An arginine near the target's C terminus is the most distinctive residue of this site, meeting every binding loop (CDR) of the starting nanobody. The target is 2-amino-4-hydroxy-6-hydroxymethyldihydropteridine diphosphokinase from a Solirubrobacterales bacterium.

Target: MSSERQVYLGLGSNIGDRYGHLADAIDRLAEKGLVIEAVSSAWETEPVGEILDQPDFLNAAIRVRSDLDPEPLLDLLKSVEADLGRETGRPRHSPRVIDVDLLLMGGLVYESDRLRLPHRETTSRRFVLAPLLELDPDLALPDGTKLADAMAELEADPGGAGAGQQIRRAGPVKRDATDSGDATGSR

Starting nanobody: QVQLQESGGGLVQAGESLRLSCAASGGTLSRYDMGWFRQAPGKEREFVASIFRSGGSTYAMDFVKGRFTISRDNSKNTLYLQMNSLKPEDTAVYYCAATSYYPIFDNPESYDYWGQGTQVTVSS

Predicted starting complex, target first:
């Protein structure tokens, strides 16, 4: 237990069945041995200026528990991305169907050629902050920076760094794509 | 709409075991992630353990790890909590809960359906 850390992962999908890709990633991460403690709502990003042709992302965050070191954990996350890409039957060289980002690992500060913890975008993007704050409203970086304060700064300055980062809550992440015609906001 | 009913509570001596059951009706348990919570007199409801609908992934609080095991039998539409090495501080009303969406597992607000609870009393 003392070697285990709470780990925050970012999930994103902008291709095909976006909700299904989020759900599949969560289930696969659990199958690979991560203990899923919490899953945020799905959040949708709105188009930004010059990139109007980009598909909208559906983002979520999850809190897991793991005793893996940073690089092995990153390898596990990359394997999930690859597995889900292959399983969708998409043509070779297609864009990834799911992004799984390593955002925070307890109080760890870490840097290598492949990985920086805390992730450099953790406090600069509403689509990262909103789901994280949904999981843990009091969440802070190892240096004491509160994510709620970072979010408030983005919201308080419409012409600053937060401009063009509109998001909306798209509802809970569903486990399966079945039926329930009243699951509004999750489609 | 699923309805949940706990059973198996009672009075036991410290060190003994109990198995709680949570029977579902009006719905199919295999469509839900499930959790056990407990509430002692004068305290807030507290998370004990949770289990994915597939049965393969579980999450439990450290204070019960190694002593309590959550499990499910979807063919019997029933959730279980095996409670070993019981201590007086385990005395509480135990509740099962269900949700059809990915939850914050340790947050009671994530669960849509709740049982009526079963009393567990552990004497020293």
């Amino acid at each position: 237990m003392s070697s285990e850390r709470q780990v925050y992962l970012g999930l994103g999908s902008n291709i095909g069945d976006r909700y299904g890709h989020l759900a599949d990633a969560i289930d696969r991460l659990a199958e690979k041995g991560l203990v899923i403690e919490a899953v945020s709502s799905a959040w949708e990003t709105e188009p930004v200026g010059e990139i109007l042709d980009q598909p909208d992302f559906l983002n979520a965050a999850i809190r897991v528990r793991s005793d893996l070191d940073p690089e092995p954990l990153l390898d596990l996350l990359k394997s999930v991305e690859a597995d889900l890409g292959r399983e969708t039957g998409r043509p070779r060289h297609s864009p990834r169907v799911i992004d799984v980002d390593l955002l925070l690992m307890g109080g760890l500060v870490y840097e290598s050629d492949r990985l920086r913890l805390p992730h450099r975008e953790t406090t600069s993007r509403r689509f990262v902050l909103a789901p994280l704050l949904e999981l843990d409203p009091d969440l802070a970086l190892p240096d004491g920076t509160k994510l709620a304060d970072a979010m408030a700064e983005l919201e308080a300055d419409p012409g600053g760094a937060g401009a063009g980062q509109q998001i909306r809550r798209a509802g809970p992440v569903k486990r399966d794509a079945t039926d329930s015609g009243d699951a509004t906001g999750s489609r | 709409q699923v309805q949940l009913q706990e059973s198996g509570g009672g009075l036991v001596q410290a060190g003994e075991s109990l198995r709680l059951s949570c029977a579902a009706s009006g719905g199919t348990l295999s469509r839900y992630d499930m959790g056990w919570f407990r509430q002692a007199p004068g305290k807030e409801r507290e998370f004990v353990a949770s289990i994915f609908r597939s049965g393969g992934s579980t999450y439990a609080m450290d204070f019960v790890k190694g002593r309590f095991t959550i499990s499910r039998d979807n063919s019997k539409n029933t959730l279980y909590l095996q409670m070993n090495s019981l201590k007086p501080e385990d005395t509480a009303v135990y509740y099962c809960a269900a949700t059809s969406y990915y939850p914050i597992f340790d947050n009671p607000e994530s669960y849509d359906y709740w049982g009526q609870g079963t009393q567990v009393t552990v004497s020293s």

Numbering runs sequentially along each chain and follows no antibody scheme. The arginine, target Arg175, lies near a helix carrying Ile26, Asp27 and Ala30 and a strand spanning Val35 to Val39. Every structure and binding verdict here comes from prediction, not measurement. Each mutant is made from and compared with the baseline, the best design so far.

## Mutant 1

With p.Tyr101Glu and p.Ser110Asn in CDR3, predicted binding is much weaker. Binder Tyr101 rests against target Pro172 and Lys174, while Ser110 has no lasting contact. The mutant cannot be placed reliably on the target, so contacts cannot show which substitution is responsible.

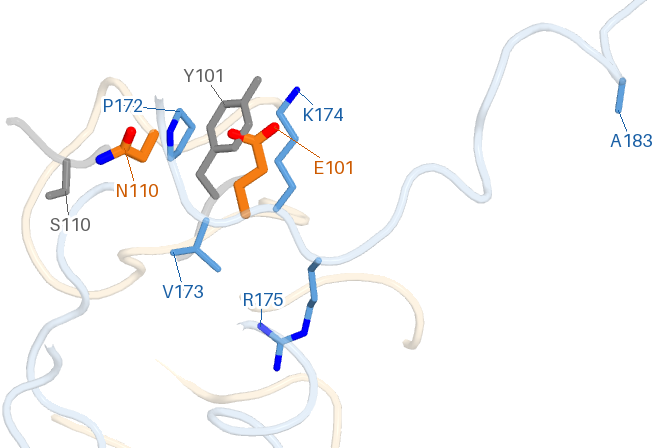
Binder p.Tyr101Glu and p.Ser110Asn, with old side chains gray, new ones orange, and target residues, including Pro172 and Lys174, blue. Here and below, any dashes link polar atoms that lie close in one sampled model; the description keeps to bonds found in a majority of the models.

## Mutant 2

The CDR2 pair p.Arg53Tyr and p.Ser57Ala underperforms in silico. Binder Arg53 forms a salt bridge with target Asp176, despite the like charge of nearby Arg175. Tyrosine instead hydrogen-bonds to target Asp27, and position 57 remains peripheral. The lost charge pair may outweigh the new bond.

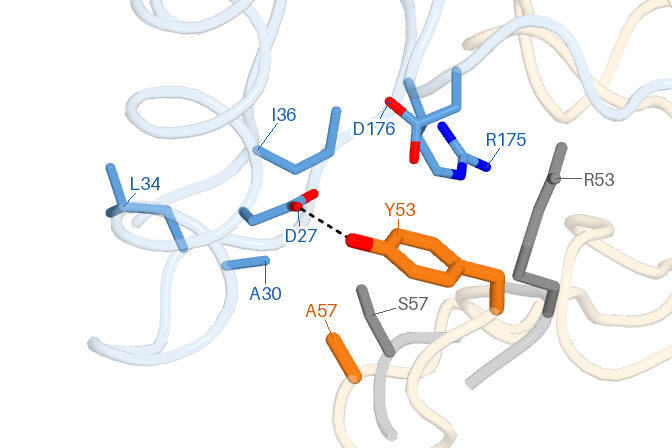
Binder p.Arg53Tyr and p.Ser57Ala with target Asp27, Ala30, Arg175 and Asp176.

## Mutant 3

Combining p.Tyr101Phe and p.Ile104Val in CDR3 gives a large predicted loss. One removes a hydroxyl; the other shortens a side chain lying against target Ala38 and Leu135. Both are conservative, yet no dependable binding mode remains.

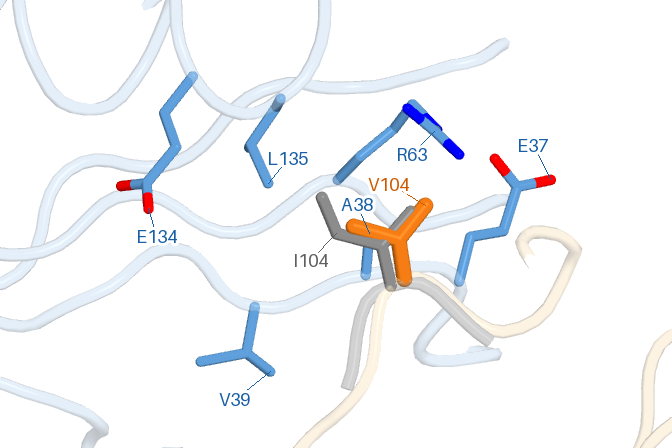
Binder p.Ile104Val with target Ala38 and Leu135.

## Mutant 4

Carrying p.Tyr59Met in CDR2 and p.Pro103Leu in CDR3, the nanobody is predicted to bind far more weakly. Its Tyr59 covers target Val35 and Glu37, and its Pro103 shares a backbone hydrogen bond with target Val39. The mutant's placement is uncertain; losing proline's rigidity may loosen the loop.

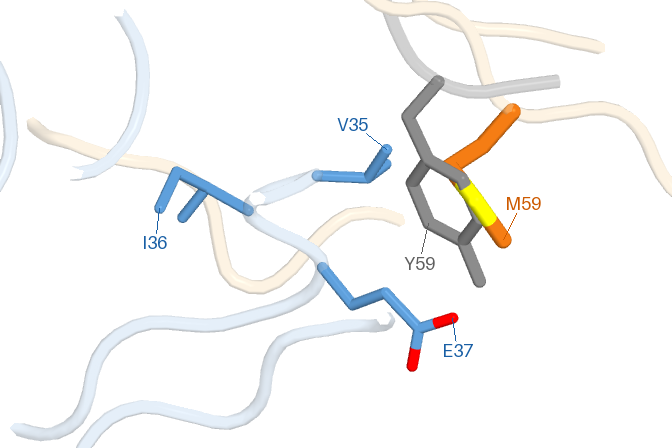
Binder p.Tyr59Met with target Val35, Ile36 and Glu37.

## Mutant 5

The CDR3 substitutions p.Ile104Tyr and p.Asp106Glu are expected to make a much weaker binder. Binder Asp106 pairs with target Arg63, and glutamate keeps that charge, whereas tyrosine may be too bulky beside target Ala38 and Leu135. No reliable model of the mutant confirms this.

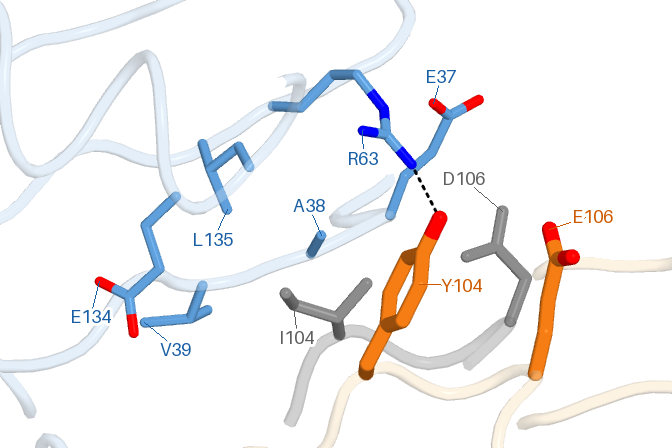
Binder p.Ile104Tyr and p.Asp106Glu with target Ala38, Arg63 and Leu135.

## Mutant 6

With p.Arg53Leu in CDR2 and p.Phe105Glu in CDR3, predicted binding falls sharply. Binder Phe105 lies over target Ile36 and Glu37, pairing backbones with the latter. Glutamate would put acid beside acid, while leucine forfeits the bridge to target Asp176. Either could explain why no clear complex emerges.

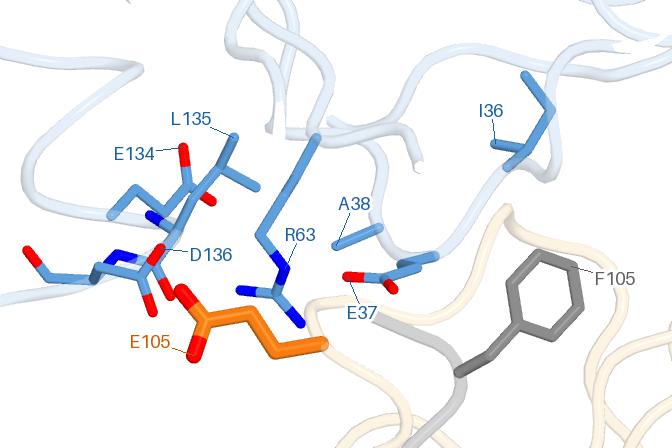
Binder p.Phe105Glu, laid onto the baseline pose, with target Ile36 and Glu37.

## Mutant 7

Together, p.Tyr59Ser in CDR2 and p.Tyr101Gly in CDR3 underperform heavily in silico. They remove rings that meet the target's strand and C-terminal loop, respectively. Lost packing is a plausible cause, though the new arrangement is unresolved.

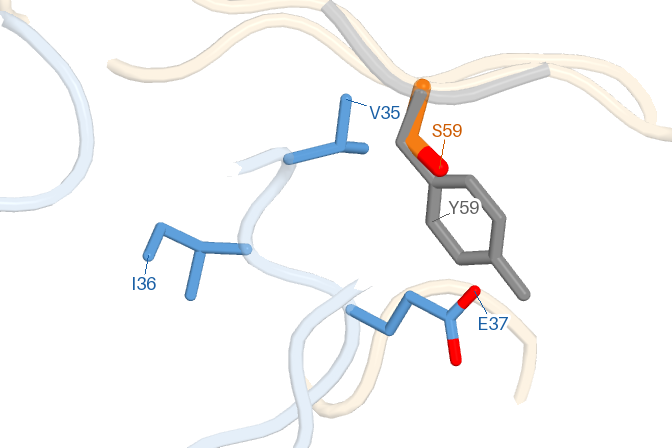
Binder p.Tyr59Ser, laid onto the baseline pose, with target Val35 and Glu37.

## Mutant 8

Introducing p.Phe52Asp in CDR2 and p.Tyr102Gln in CDR3 brings a large predicted loss. Binder Phe52 touches target Ala30, Ile36 and Arg175. Binder Tyr102 sits between helix, strand and loop, hydrogen-bonding to target Asp27, Arg175 and the Ala23 backbone. The mutant finds no convincing fit, probably because smaller polar residues fill these spaces poorly.

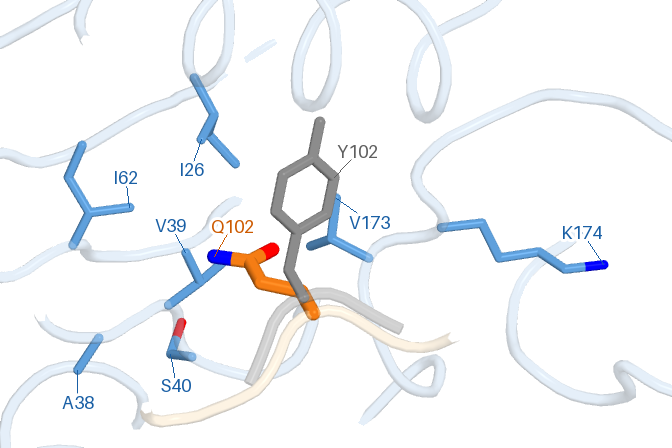
Binder p.Tyr102Gln, laid onto the baseline pose, with target Ile26, Val39 and Val173.

## Mutant 9

At the same positions, p.Phe52Leu and p.Tyr102Phe weaken predicted binding. Leucine reaches only target Ile36. Phenylalanine keeps most of tyrosine's packing but cannot make its side-chain hydrogen bonds. Binder Ile104 also loses its packing and Phe105 its backbone bond, suggesting that CDR3 sits less snugly.

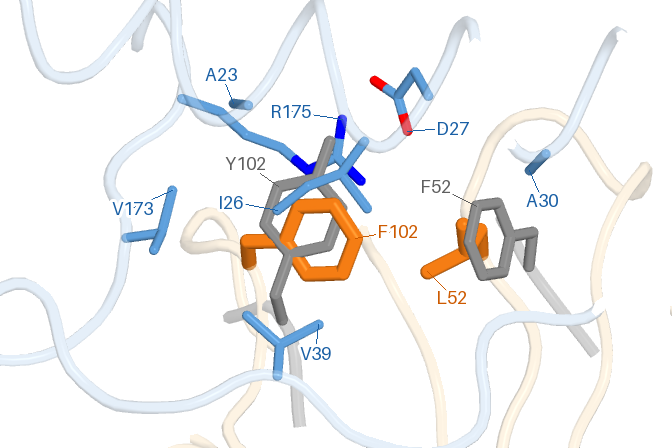
Binder p.Phe52Leu and p.Tyr102Phe with target Ala23, Asp27, Ala30 and Arg175.

## Mutant 10

The mutant with p.Arg31Ser in CDR1 and p.Asp106Thr in CDR3 is predicted to bind much more weakly. Binder Arg31 only grazes target Asp179, while neutral threonine cannot keep the salt bridge to target Arg63. That bridge is the likelier cause, but the mutant has no trustworthy pose.

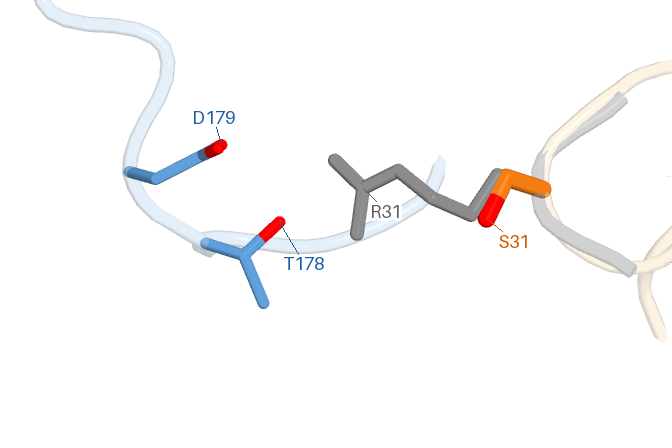
Binder p.Arg31Ser, laid onto the baseline pose, with target Thr178 and Asp179.

## Mutant 11

Pairing p.Ser54Lys in CDR2 with p.Tyr101Glu in CDR3 gives a large predicted gain, and both enter the baseline. Where serine had no stable contact, binder Lys54 lies against target Asp27, an opposite charge. Binder Glu101 keeps target Pro172 but leaves Lys174, and binder Tyr102 loses its backbone bond to target Val173. Since mutant 1 also carries Glu101, the contrast points to a benefit from Lys54, a cost from Asn110, or both.

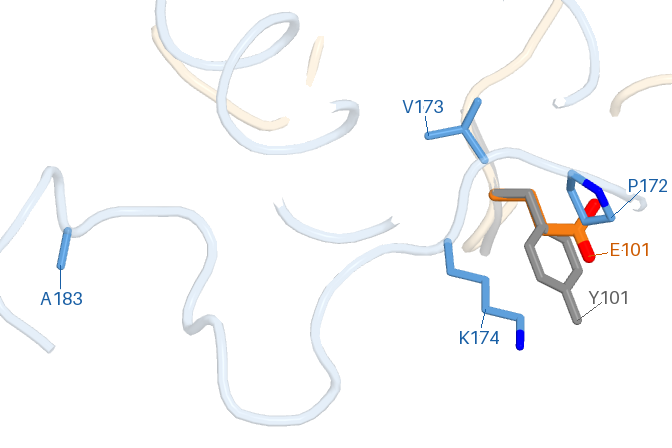
Binder p.Tyr101Glu with target Pro172 and Lys174.

## Mutant 12

With p.Phe52Trp and p.Ser57Met in CDR2, predicted binding is far weaker than the new baseline's. Tryptophan adds target Asp27 to the ring's contacts, and methionine settles on target Val35 and Ile36. Binder Lys54, however, loses Asp27, perhaps crowded out by the larger ring.

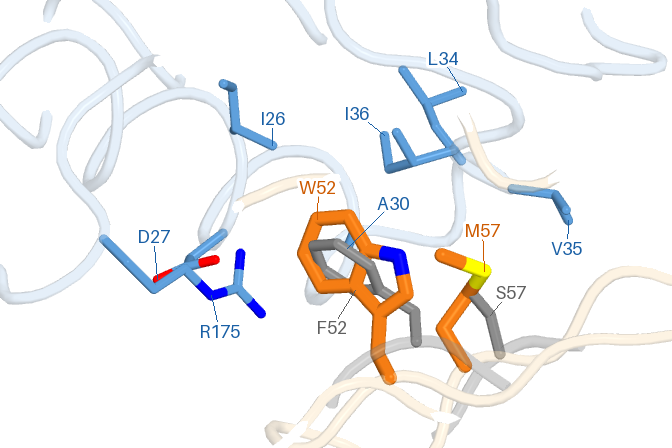
Binder p.Phe52Trp and p.Ser57Met with target Ile26, Asp27, Val35 and Ile36.

## Mutant 13

The CDR2 neighbours p.Phe52Thr and p.Arg53Glu underperform greatly in silico. Threonine removes the ring covering target Ile26, Ala30 and Ile36. Glutamate might suit target Arg175 but could repel Asp27; without a credible pose, this remains conjecture.

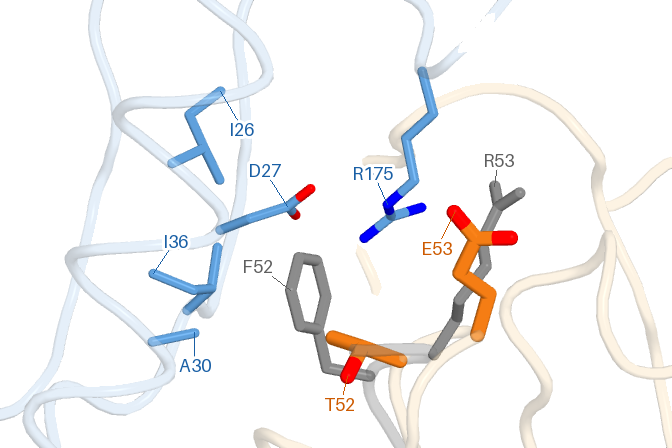
Binder p.Phe52Thr and p.Arg53Glu with target Asp27, Ile36 and Arg175.

## Mutant 14

Making p.Lys54Ser in CDR2 and p.Phe105Arg in CDR3 is expected to yield a far weaker binder. Arginine could complement target Glu37, yet no well-defined complex results. Losing the ring over target Ile36, or the lysine beside Asp27, may cost more.

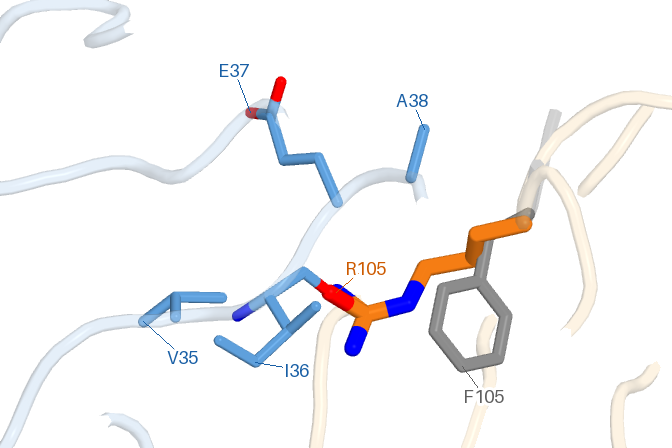
Binder p.Phe105Arg with target Ile36 and Glu37.

## Mutant 15

Here p.Arg31Ser in CDR1 and p.Lys54Ser in CDR2 cause a large predicted loss. Binder Ser54 merely brushes target Asp27, and Ser31 gives up a marginal contact with target Asp179. This supports a role for Lys54, although both substitutions remove positive charge near target acids.

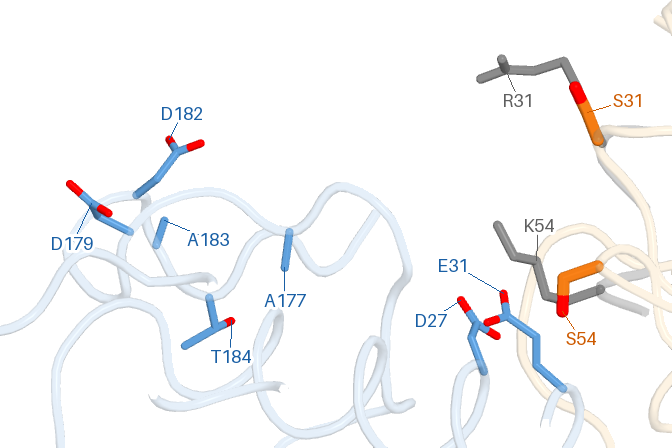
Binder p.Arg31Ser and p.Lys54Ser with target Asp27 and Asp179.

## Mutant 16

After p.Tyr102Glu and p.Phe105Leu in CDR3, predicted binding is much weaker. Glutamate would replace a hydrogen bond to target Asp27 with a like charge amid nonpolar neighbours, and leucine may cover target Ile36 less well. The mutant's own contacts cannot be established.

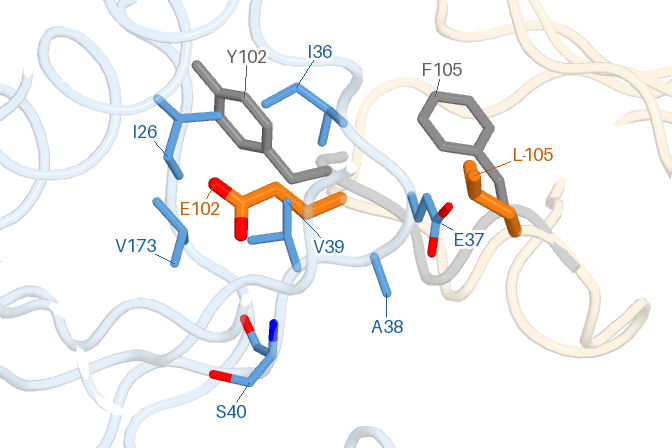
Binder p.Tyr102Glu and p.Phe105Leu, laid onto the baseline pose, with target Ile26, Ile36 and Val39.

## Mutant 17

With p.Asp33Phe in CDR1 and p.Asp106Glu in CDR3, the nanobody is predicted to bind more tightly, and both are kept. Binder Glu106 preserves the bridge to target Arg63, while Phe33 gives up the bridge to target Arg175 and finds no steady partner. Binder Arg53 now pairs with target Asp27, which binder Lys54 leaves. Binder Tyr102 regains its backbone bond to target Val173 but loses its hydrogen bond to Ala23. The gain may come from this rearrangement; neither substitution is isolated.

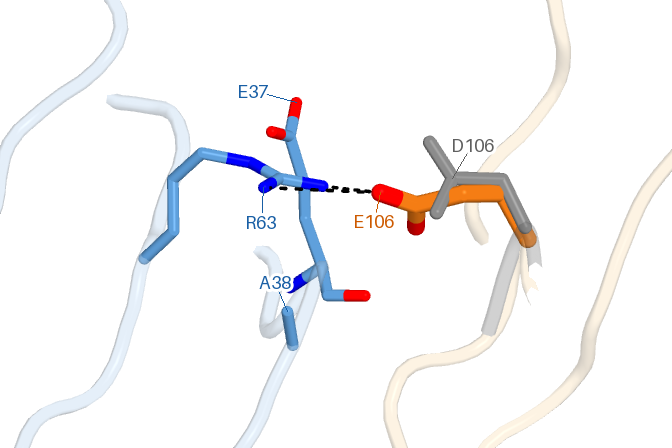
Binder p.Asp106Glu with target Glu37 and Arg63.

## What the predictions favor

Mutant 17 is the best design overall. It carries p.Asp33Phe, p.Ser54Lys, p.Tyr101Glu and p.Asp106Glu, and is predicted to bind far more tightly than the start.

Final nanobody: QVQLQESGGGLVQAGESLRLSCAASGGTLSRYFMGWFRQAPGKEREFVASIFRKGGSTYAMDFVKGRFTISRDNSKNTLYLQMNSLKPEDTAVYYCAATSEYPIFENPESYDYWGQGTQVTVSS

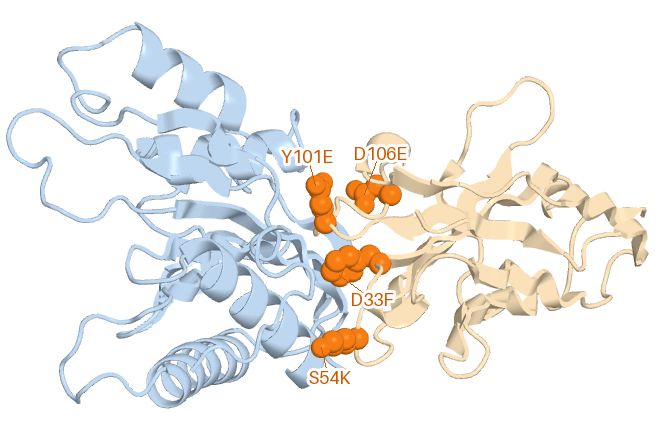
The final complex, with the target pale blue, the binder pale orange, and side chains that differ from the start as orange spheres.

The predictions favor an intact CDR3 core. Binder Tyr102 supplies a ring against target Ile26 and Val39 and a hydroxyl for Asp27. Binder Pro103 and Phe105 bond to the target strand's backbone, with nonpolar Ile104 against target Ala38 and Leu135. In CDR2, aromatic Phe52 and Tyr59 extend the packing over helix and strand.

Around this core, they favor complementary charges: basic residues at binder positions 53 and 54 near target Asp27, and an acid at 106 for target Arg63. The final model also pairs binder Glu101 with target Lys174, and framework Lys65 with target Glu4. A salt bridge to target Arg175 appears dispensable.

They disfavor shrinking the core rings or making them charged, resizing Ile104, replacing Pro103, enlarging binder positions 52 and 57 together, and removing the charges facing target Asp27 and Arg63. Because every mutant changes a pair of residues, each single-position preference remains an inference.